# Shaping a nanobody against single-stranded DNA-binding protein

A tyrosine on a helix marks the middle of this site on single-stranded DNA-binding protein, with two glutamates and a second tyrosine nearby and strands alongside. All structures and binding effects here are computed estimates, untested by experiment.

Target sequence: MANLNKVMLIGNLTADPELRYTPSGQAVCDLRIAVNNKYKTQTGEWKEDPCFLNVTVWARQAEYCAEYLKKGRSIFVEGRLKMNTWTSKEGQKRTGYSVNAQTVQFLDAKGTGGGGHAAPSAEPPASDEPGPAPDNQSAGPDEEIPF

Starting nanobody: EVQLVESGGGVVQPGGSLRLSCAASGFTDSMSTSYWYRQAAGIERELIASITRNGGTYYVDSVKGRFTISRDNSENTMYLQMNSLRAEDTGLYYCAKLKPLPSPILRPDDPLPLVWGQGTLVTVSS

Predicted complex (target, then binder):
Amino acid sequence: MANLNKVMLIGNLTADPELRYTPSGQAVCDLRIAVNNKYKTQTGEWKEDPCFLNVTVWARQAEYCAEYLKKGRSIFVEGRLKMNTWTSKEGQKRTGYSVNAQTVQFLDAKGTGGGGHAAPSAEPPASDEPGPAPDNQSAGPDEEIPF
Amino acid sequence: EVQLVESGGGVVQPGGSLRLSCAASGFTDSMSTSYWYRQAAGIERELIASITRNGGTYYVDSVKGRFTISRDNSENTMYLQMNSLRAEDTGLYYCAKLKPLPSPILRPDDPLPLVWGQGTLVTVSS
């Protein structure tokens, strides 16, 4: 049965990377990025439409990302979309999406947070039912599933 | 140029202890993620322990509870305390650190870019 799940993004980090380890000892790094779409309205005005995403990087690549990326840095990500579900503290079921990275490329060769424009603040705007950050507690990494 | 130098290897009886040191020079950041690998005769190098920038540690199951990785940032030196040594721990021990690259492409199948030391020999025998 044919299926396809592929996402390609270029964006800037909205926070410093967060490195953690699963109970089995596998490294995981969360990269919070903003992907901005700038468009011109019919009246000639420029508007911005930012998209905020969590990117999960696994294993040795996670350690590299955590070591060398900082808030504001620009990256390319190729990966797959992952749906996360959880129960809020109020008992409500929540759904969010994150990207499981397969390729990460650093695009800001200067290594400074100012190489691209500043990302939006560390807290994305509240929107339709934002839950907790996508599943940072996951013990079942998708890297066990070959592509 | 960056360099890593291991020391502290030697011969020890089963159940004994050794402390390995890895002195780094030429690195601008003493807190970069660092690793200990070992290589027994006829076997590929294996990662046995790591310590991240924020102090997080990882150990392979065969050394958990017996080995402790630590770091002295003021001396740019990393340590591996090895307790309850077994004959199976005999081998050449290497330290390694991440090598910064200007614009890396990180893929799951690609090896990490590491700077390696020369290795220090640990022999566990009676």

Numbering runs sequentially along each chain, without an antibody scheme. The central tyrosine is the target's Tyr64. The nanobody's third binding loop, CDR3, surrounds it and forms backbone hydrogen bonds with the target strand at Val104 and Phe106. CDR1 meets the target's Glu63 and Glu67, while CDR2 reaches its Leu19 and Tyr21. This design is the first running best.

## Tryptophan in place of Lys99, valine in place of Pro104

How does CDR3 take Trp99 and Val104? This variant is a poorer predicted binder. Originally, Lys99's backbone bonds to target Tyr64, and Pro104 rests against target Tyr64 and Phe106. The variant cannot be placed reliably, so the cause stays open.

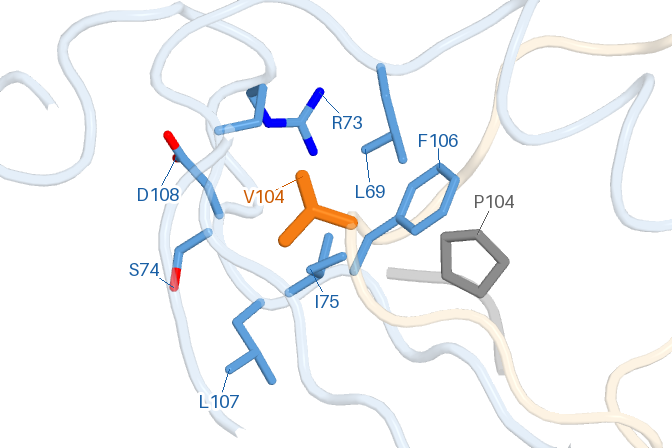
Valine (orange) in place of Pro104 (gray), overlaid on the earlier pose near target Phe106 (blue). Only one of the repeated predictions is pictured each time, with dashes for its possible hydrogen bonds; a bond that most other predictions lack is treated as absent in the text.

## Glutamate in place of Pro108

What does a charged Glu108 do in CDR3? Predicted binding is about unchanged, and proline stays. Both residues touch target Gln102. Glutamate adds a backbone bond there, but contacts around target Tyr68 rearrange, perhaps offsetting it.

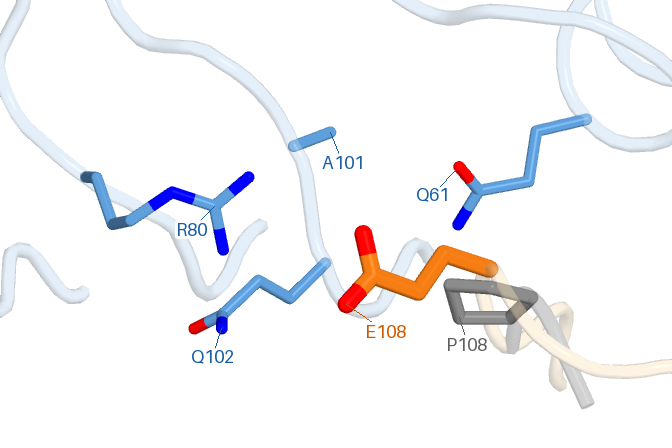
Glutamate in place of Pro108, near target Gln61 and Gln102.

## Serine in place of Pro102, glutamate in place of Pro113

Suppose CDR3 gives up these two prolines together? The result is a far better predicted binder and becomes the running best. Position 102 has little target contact either way, while 113 trades packing against target Tyr64 for a backbone bond to it. The nanobody shifts, bringing its framework Leu47 onto target Tyr21 and its Leu98 onto target Glu63. Proline restricts the backbone, so a freer loop may settle better, though neither substitution can be credited alone.

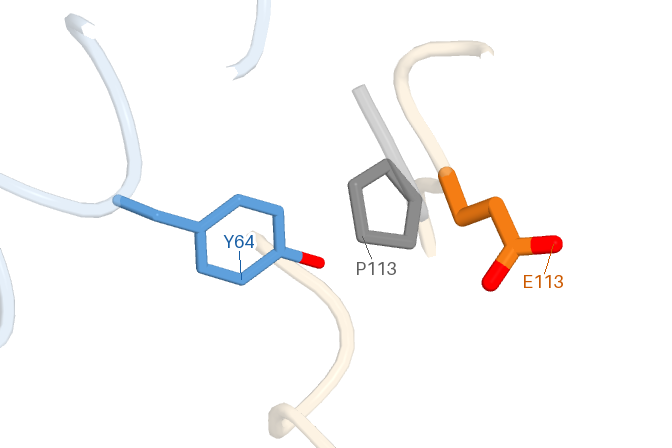
Glutamate in place of Pro113 beside target Tyr64, with the old binder overlaid on the new pose.

## Isoleucine in place of Ser30

Does a greasier Ile30 matter in CDR1? It gives a comparable predicted binder and is set aside. Neither residue keeps steady contact with the target.

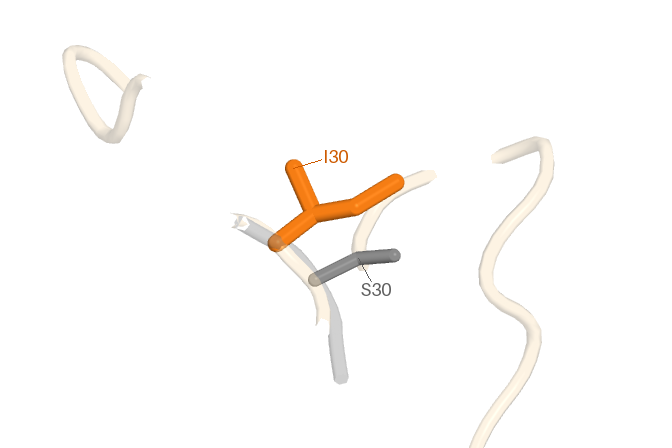
Isoleucine in place of Ser30, with no target residue nearby.

## Valine in place of Ile105

What about trimming this CDR3 residue to valine? Predicted binding holds level, and isoleucine stays. Both lie against target Gln105, suggesting the extra carbon adds little.

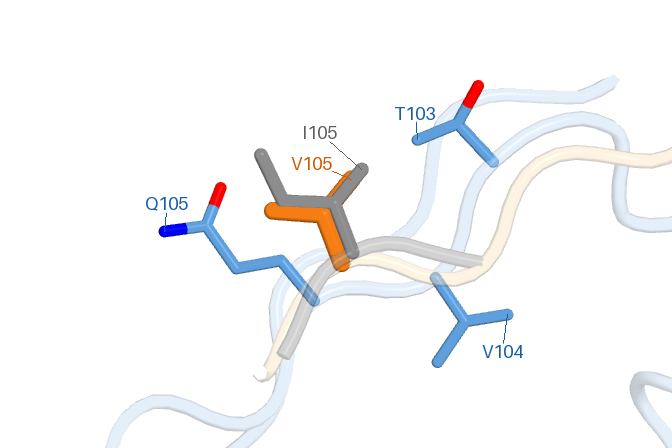
Valine in place of Ile105, beside target Gln105.

## Leucine in place of Thr52

How does CDR2 fare with a longer Leu52? The variant is a similar predicted binder and is not kept. Leucine nestles against target Leu19, which threonine only grazes, but that contact seems insufficient.

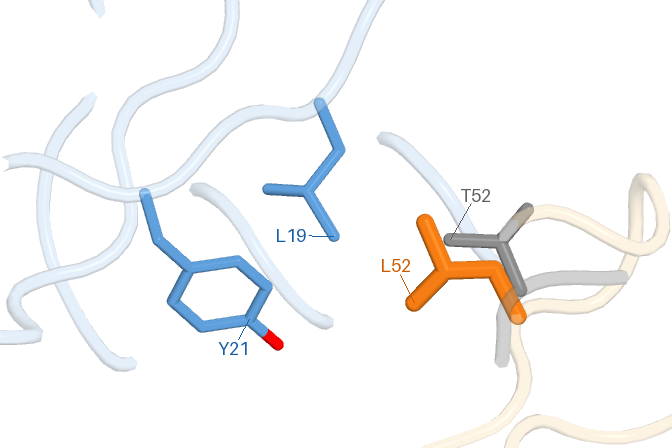
Leucine in place of Thr52, near target Leu19 and Tyr21.

## Lysine in place of Arg53

Does it matter which positive residue CDR2 carries here? Predicted binding hardly moves, and arginine remains. The pose shifts and lysine only brushes target Glu67, so arginine's salt bridge and hydrogen bond to that residue may be dispensable.

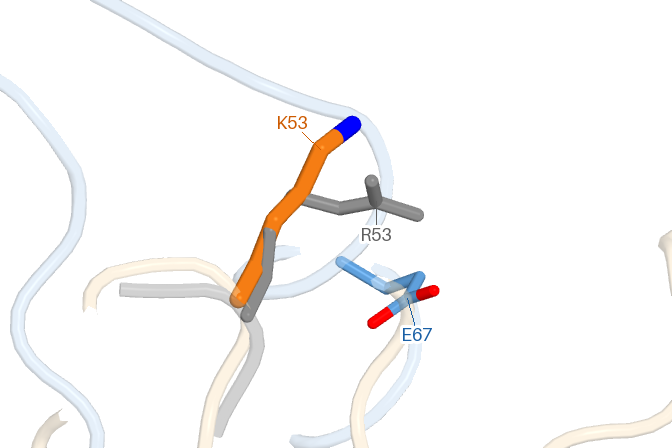
Lysine in place of Arg53, near target Glu67.

## Valine in place of Tyr58, phenylalanine in place of Pro104

What if CDR2 loses an aromatic ring while CDR3 gains one? This is about as good a predicted binder, and the running best stands. Val58 keeps contact with target Tyr21 and adds Arg20. Phe104 keeps target Phe106 and adds Tyr68 and Lys110. More contacts need not mean a better prediction.

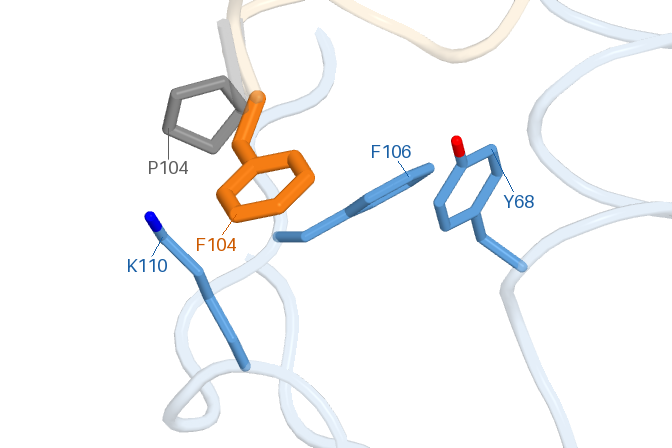
Phenylalanine in place of Pro104, among target Tyr68, Phe106 and Lys110.

## Phenylalanine in place of Thr52, proline in place of Leu114

And Phe52 in CDR2 with Pro114 in CDR3? Together they make a better predicted binder, and both carry forward. Phe52 covers target Leu19 and Tyr21, where threonine only skims Leu19. Pro114 meets target Arg60, whereas leucine has no steady partner, and the binder's Leu112 gains a backbone bond to that arginine. Aromatic packing, a stiffer loop or both could be responsible.

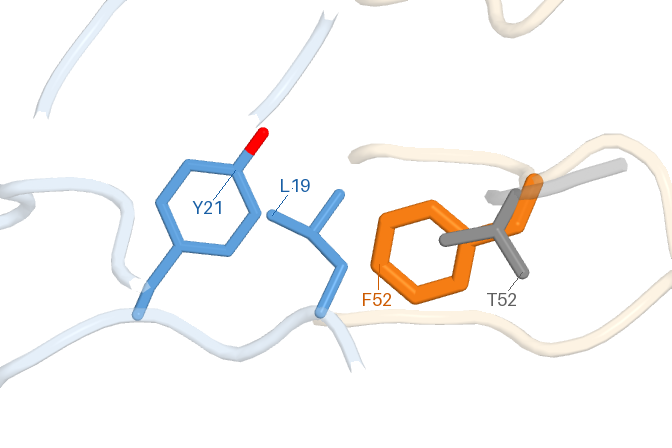
Phenylalanine in place of Thr52, beside target Leu19 and Tyr21.

## Methionine in place of Phe52, aspartate in place of Leu98

What follows from a flexible Met52 and an acidic Asp98? A far poorer predicted binder results, and it is dropped. Met52 loses hold of target Leu19 and Tyr21. In CDR3, Leu98 lies across target Glu63, Tyr64 and Glu67; aspartate forms a salt bridge with target Arg60 but sits close to Glu67. Lost packing and charge repulsion may both contribute.

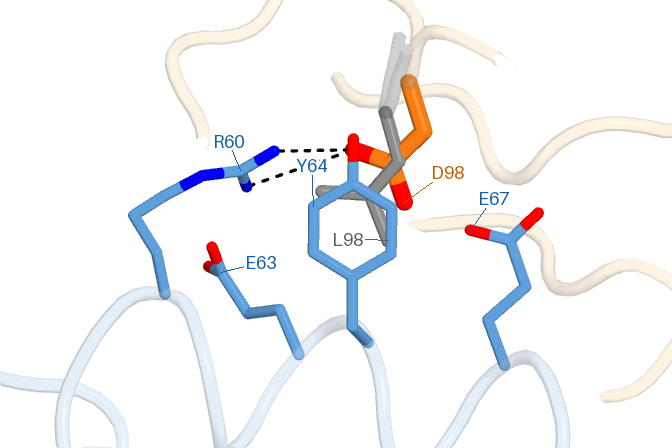
Aspartate in place of Leu98, among target Arg60, Glu63, Tyr64 and Glu67.

## Isoleucine in place of Pro100

What happens when another CDR3 proline gives way, now to isoleucine? The predicted binder is much the same, so proline stays. Both residues merely graze target Tyr68, and contacts lost elsewhere in the loop appear to cost little.

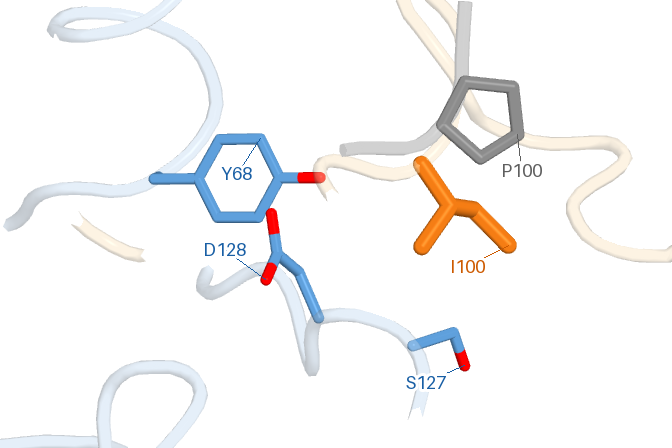
Isoleucine in place of Pro100 near target Tyr68, with the old binder overlaid on the new pose.

## Aspartate in place of Ser50, valine in place of Leu106

How about Asp50 in CDR2 and a shorter Val106 in CDR3? The pair yields a far poorer predicted binder and is discarded. Ser50 scarcely reaches target Tyr21, but Leu106 fits among target Gln61, Tyr64 and Phe106. Valine might underfill that space, or aspartate's charge might be unwelcome; no dependable pose emerges to tell us.

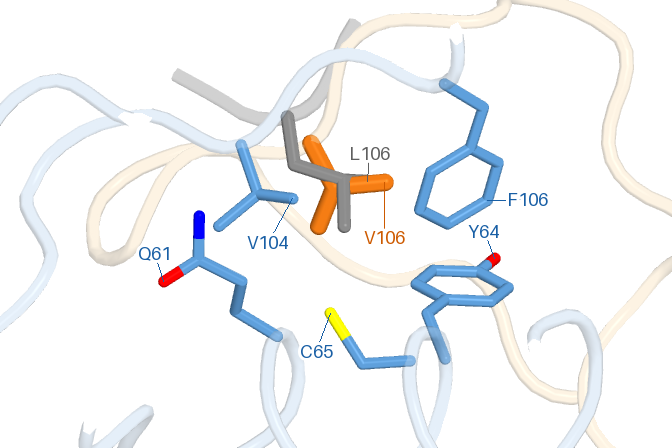
Valine in place of Leu106, with target Gln61, Tyr64, Val104 and Phe106.

## Leucine in place of Pro104, methionine in place of Ile105

Do the longer Leu104 and Met105 suit the target strand? This variant is a poorer predicted binder and is left behind. Leu104 preserves the packing and backbone bond with target Phe106, while Met105 keeps target Gln105 and adds Thr103. These contacts do not explain the decline.

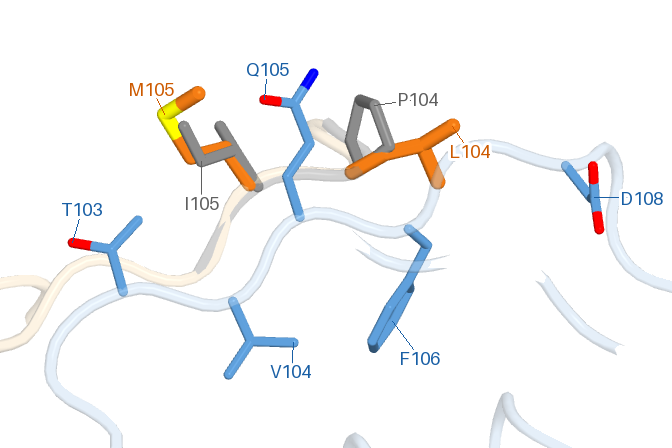
Leucine in place of Pro104 and methionine in place of Ile105, along target Thr103 to Phe106.

## Methionine in place of Leu98, tryptophan in place of Leu101

What do Met98 and Trp101 do against the helix? They produce a far poorer predicted binder, so both leucines stay. Met98 keeps leucine's partners. Trp101 still touches target Tyr64 and Tyr68, but both it and the binder's Pro104 lose their packing against target Phe106. The bulky ring may disrupt this cluster, despite new contacts elsewhere.

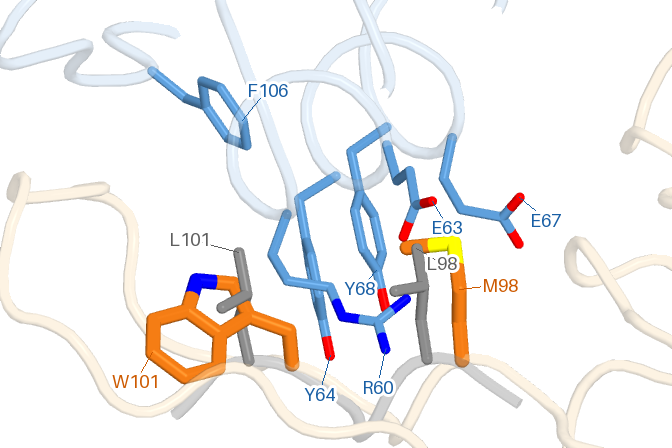
Methionine in place of Leu98 and tryptophan in place of Leu101, near target Tyr64, Tyr68 and Phe106.

## Proline in place of Ser32

How does CDR1 respond to a rigid Pro32? The variant is a better predicted binder and takes over as the running best. Position 32 only brushes target Glu67 either way. However, the binder's Met31 now rests on target Glu67 and Tyr68, and its Asp29 no longer sits near that glutamate's like charge. Proline probably acts by reshaping the loop.

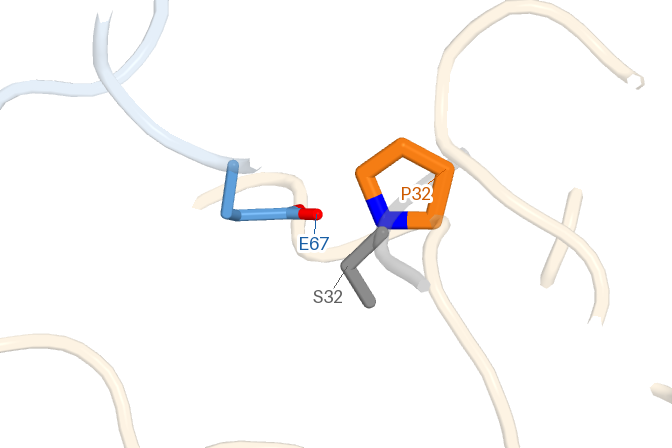
Proline in place of Ser32, near target Glu67.

## Aspartate in place of Tyr35, leucine in place of Phe52

What if two aromatic residues become Asp35 and Leu52? The outcome is a far poorer predicted binder, and neither is kept. In CDR1, Tyr35 leans on target Glu63, whereas aspartate puts a like charge beside it. Leu52 retains target Leu19 but loses Tyr21. Repulsion and reduced packing plausibly combine.

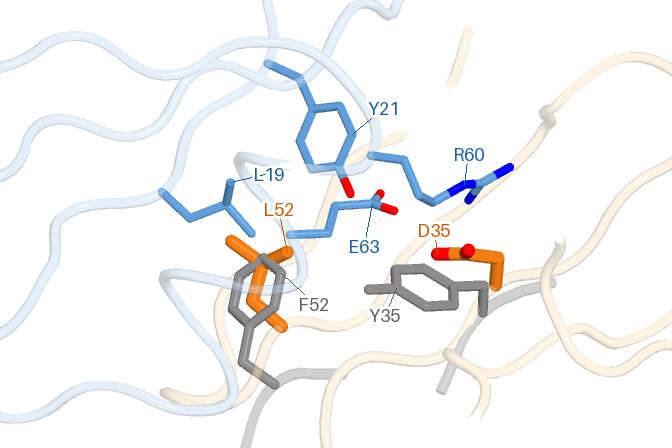
Aspartate in place of Tyr35 and leucine in place of Phe52, near target Leu19, Tyr21 and Glu63.

## What this target wants

The overall best carries Pro32, Phe52, Ser102, Glu113 and Pro114. It is a far better predicted binder than the start, with a moderately confident modelled interface.

Final nanobody: EVQLVESGGGVVQPGGSLRLSCAASGFTDSMPTSYWYRQAAGIERELIASIFRNGGTYYVDSVKGRFTISRDNSENTMYLQMNSLRAEDTGLYYCAKLKPLSSPILRPDDPLEPVWGQGTLVTVSS

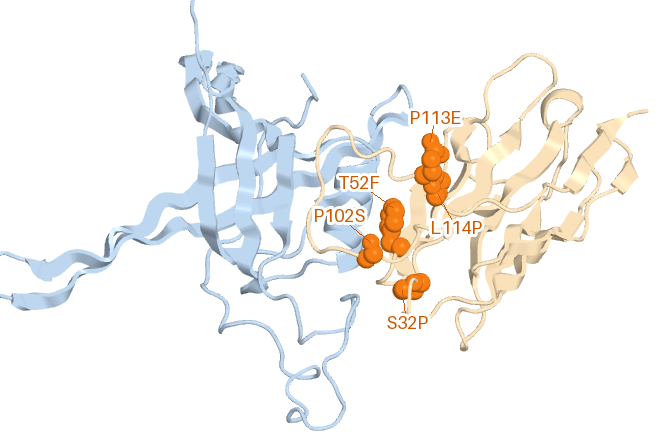
The final complex, with the target pale blue, the binder pale orange and substituted side chains as orange spheres.

The predictions favor binder leucines at 98, 101, 106 and 112 around target Tyr64, with backbone bonds from binder positions 104 and 106 to the target strand. They favor an aromatic ring at binder position 52 over target Leu19 and Tyr21, and the binder's Tyr35 against target Glu63. Loop shape appears to matter too, with proline preferred at 32 and, in paired substitutions, present at 114 and absent from 102 and 113.

The predictions disfavor variants that put acids beside target Glu63 or Glu67, shorten the binder's Leu106, enlarge its Leu101, or lengthen its residues 104 and 105 together. Each of these warnings comes from paired substitutions, so the part played by any single position remains an inference.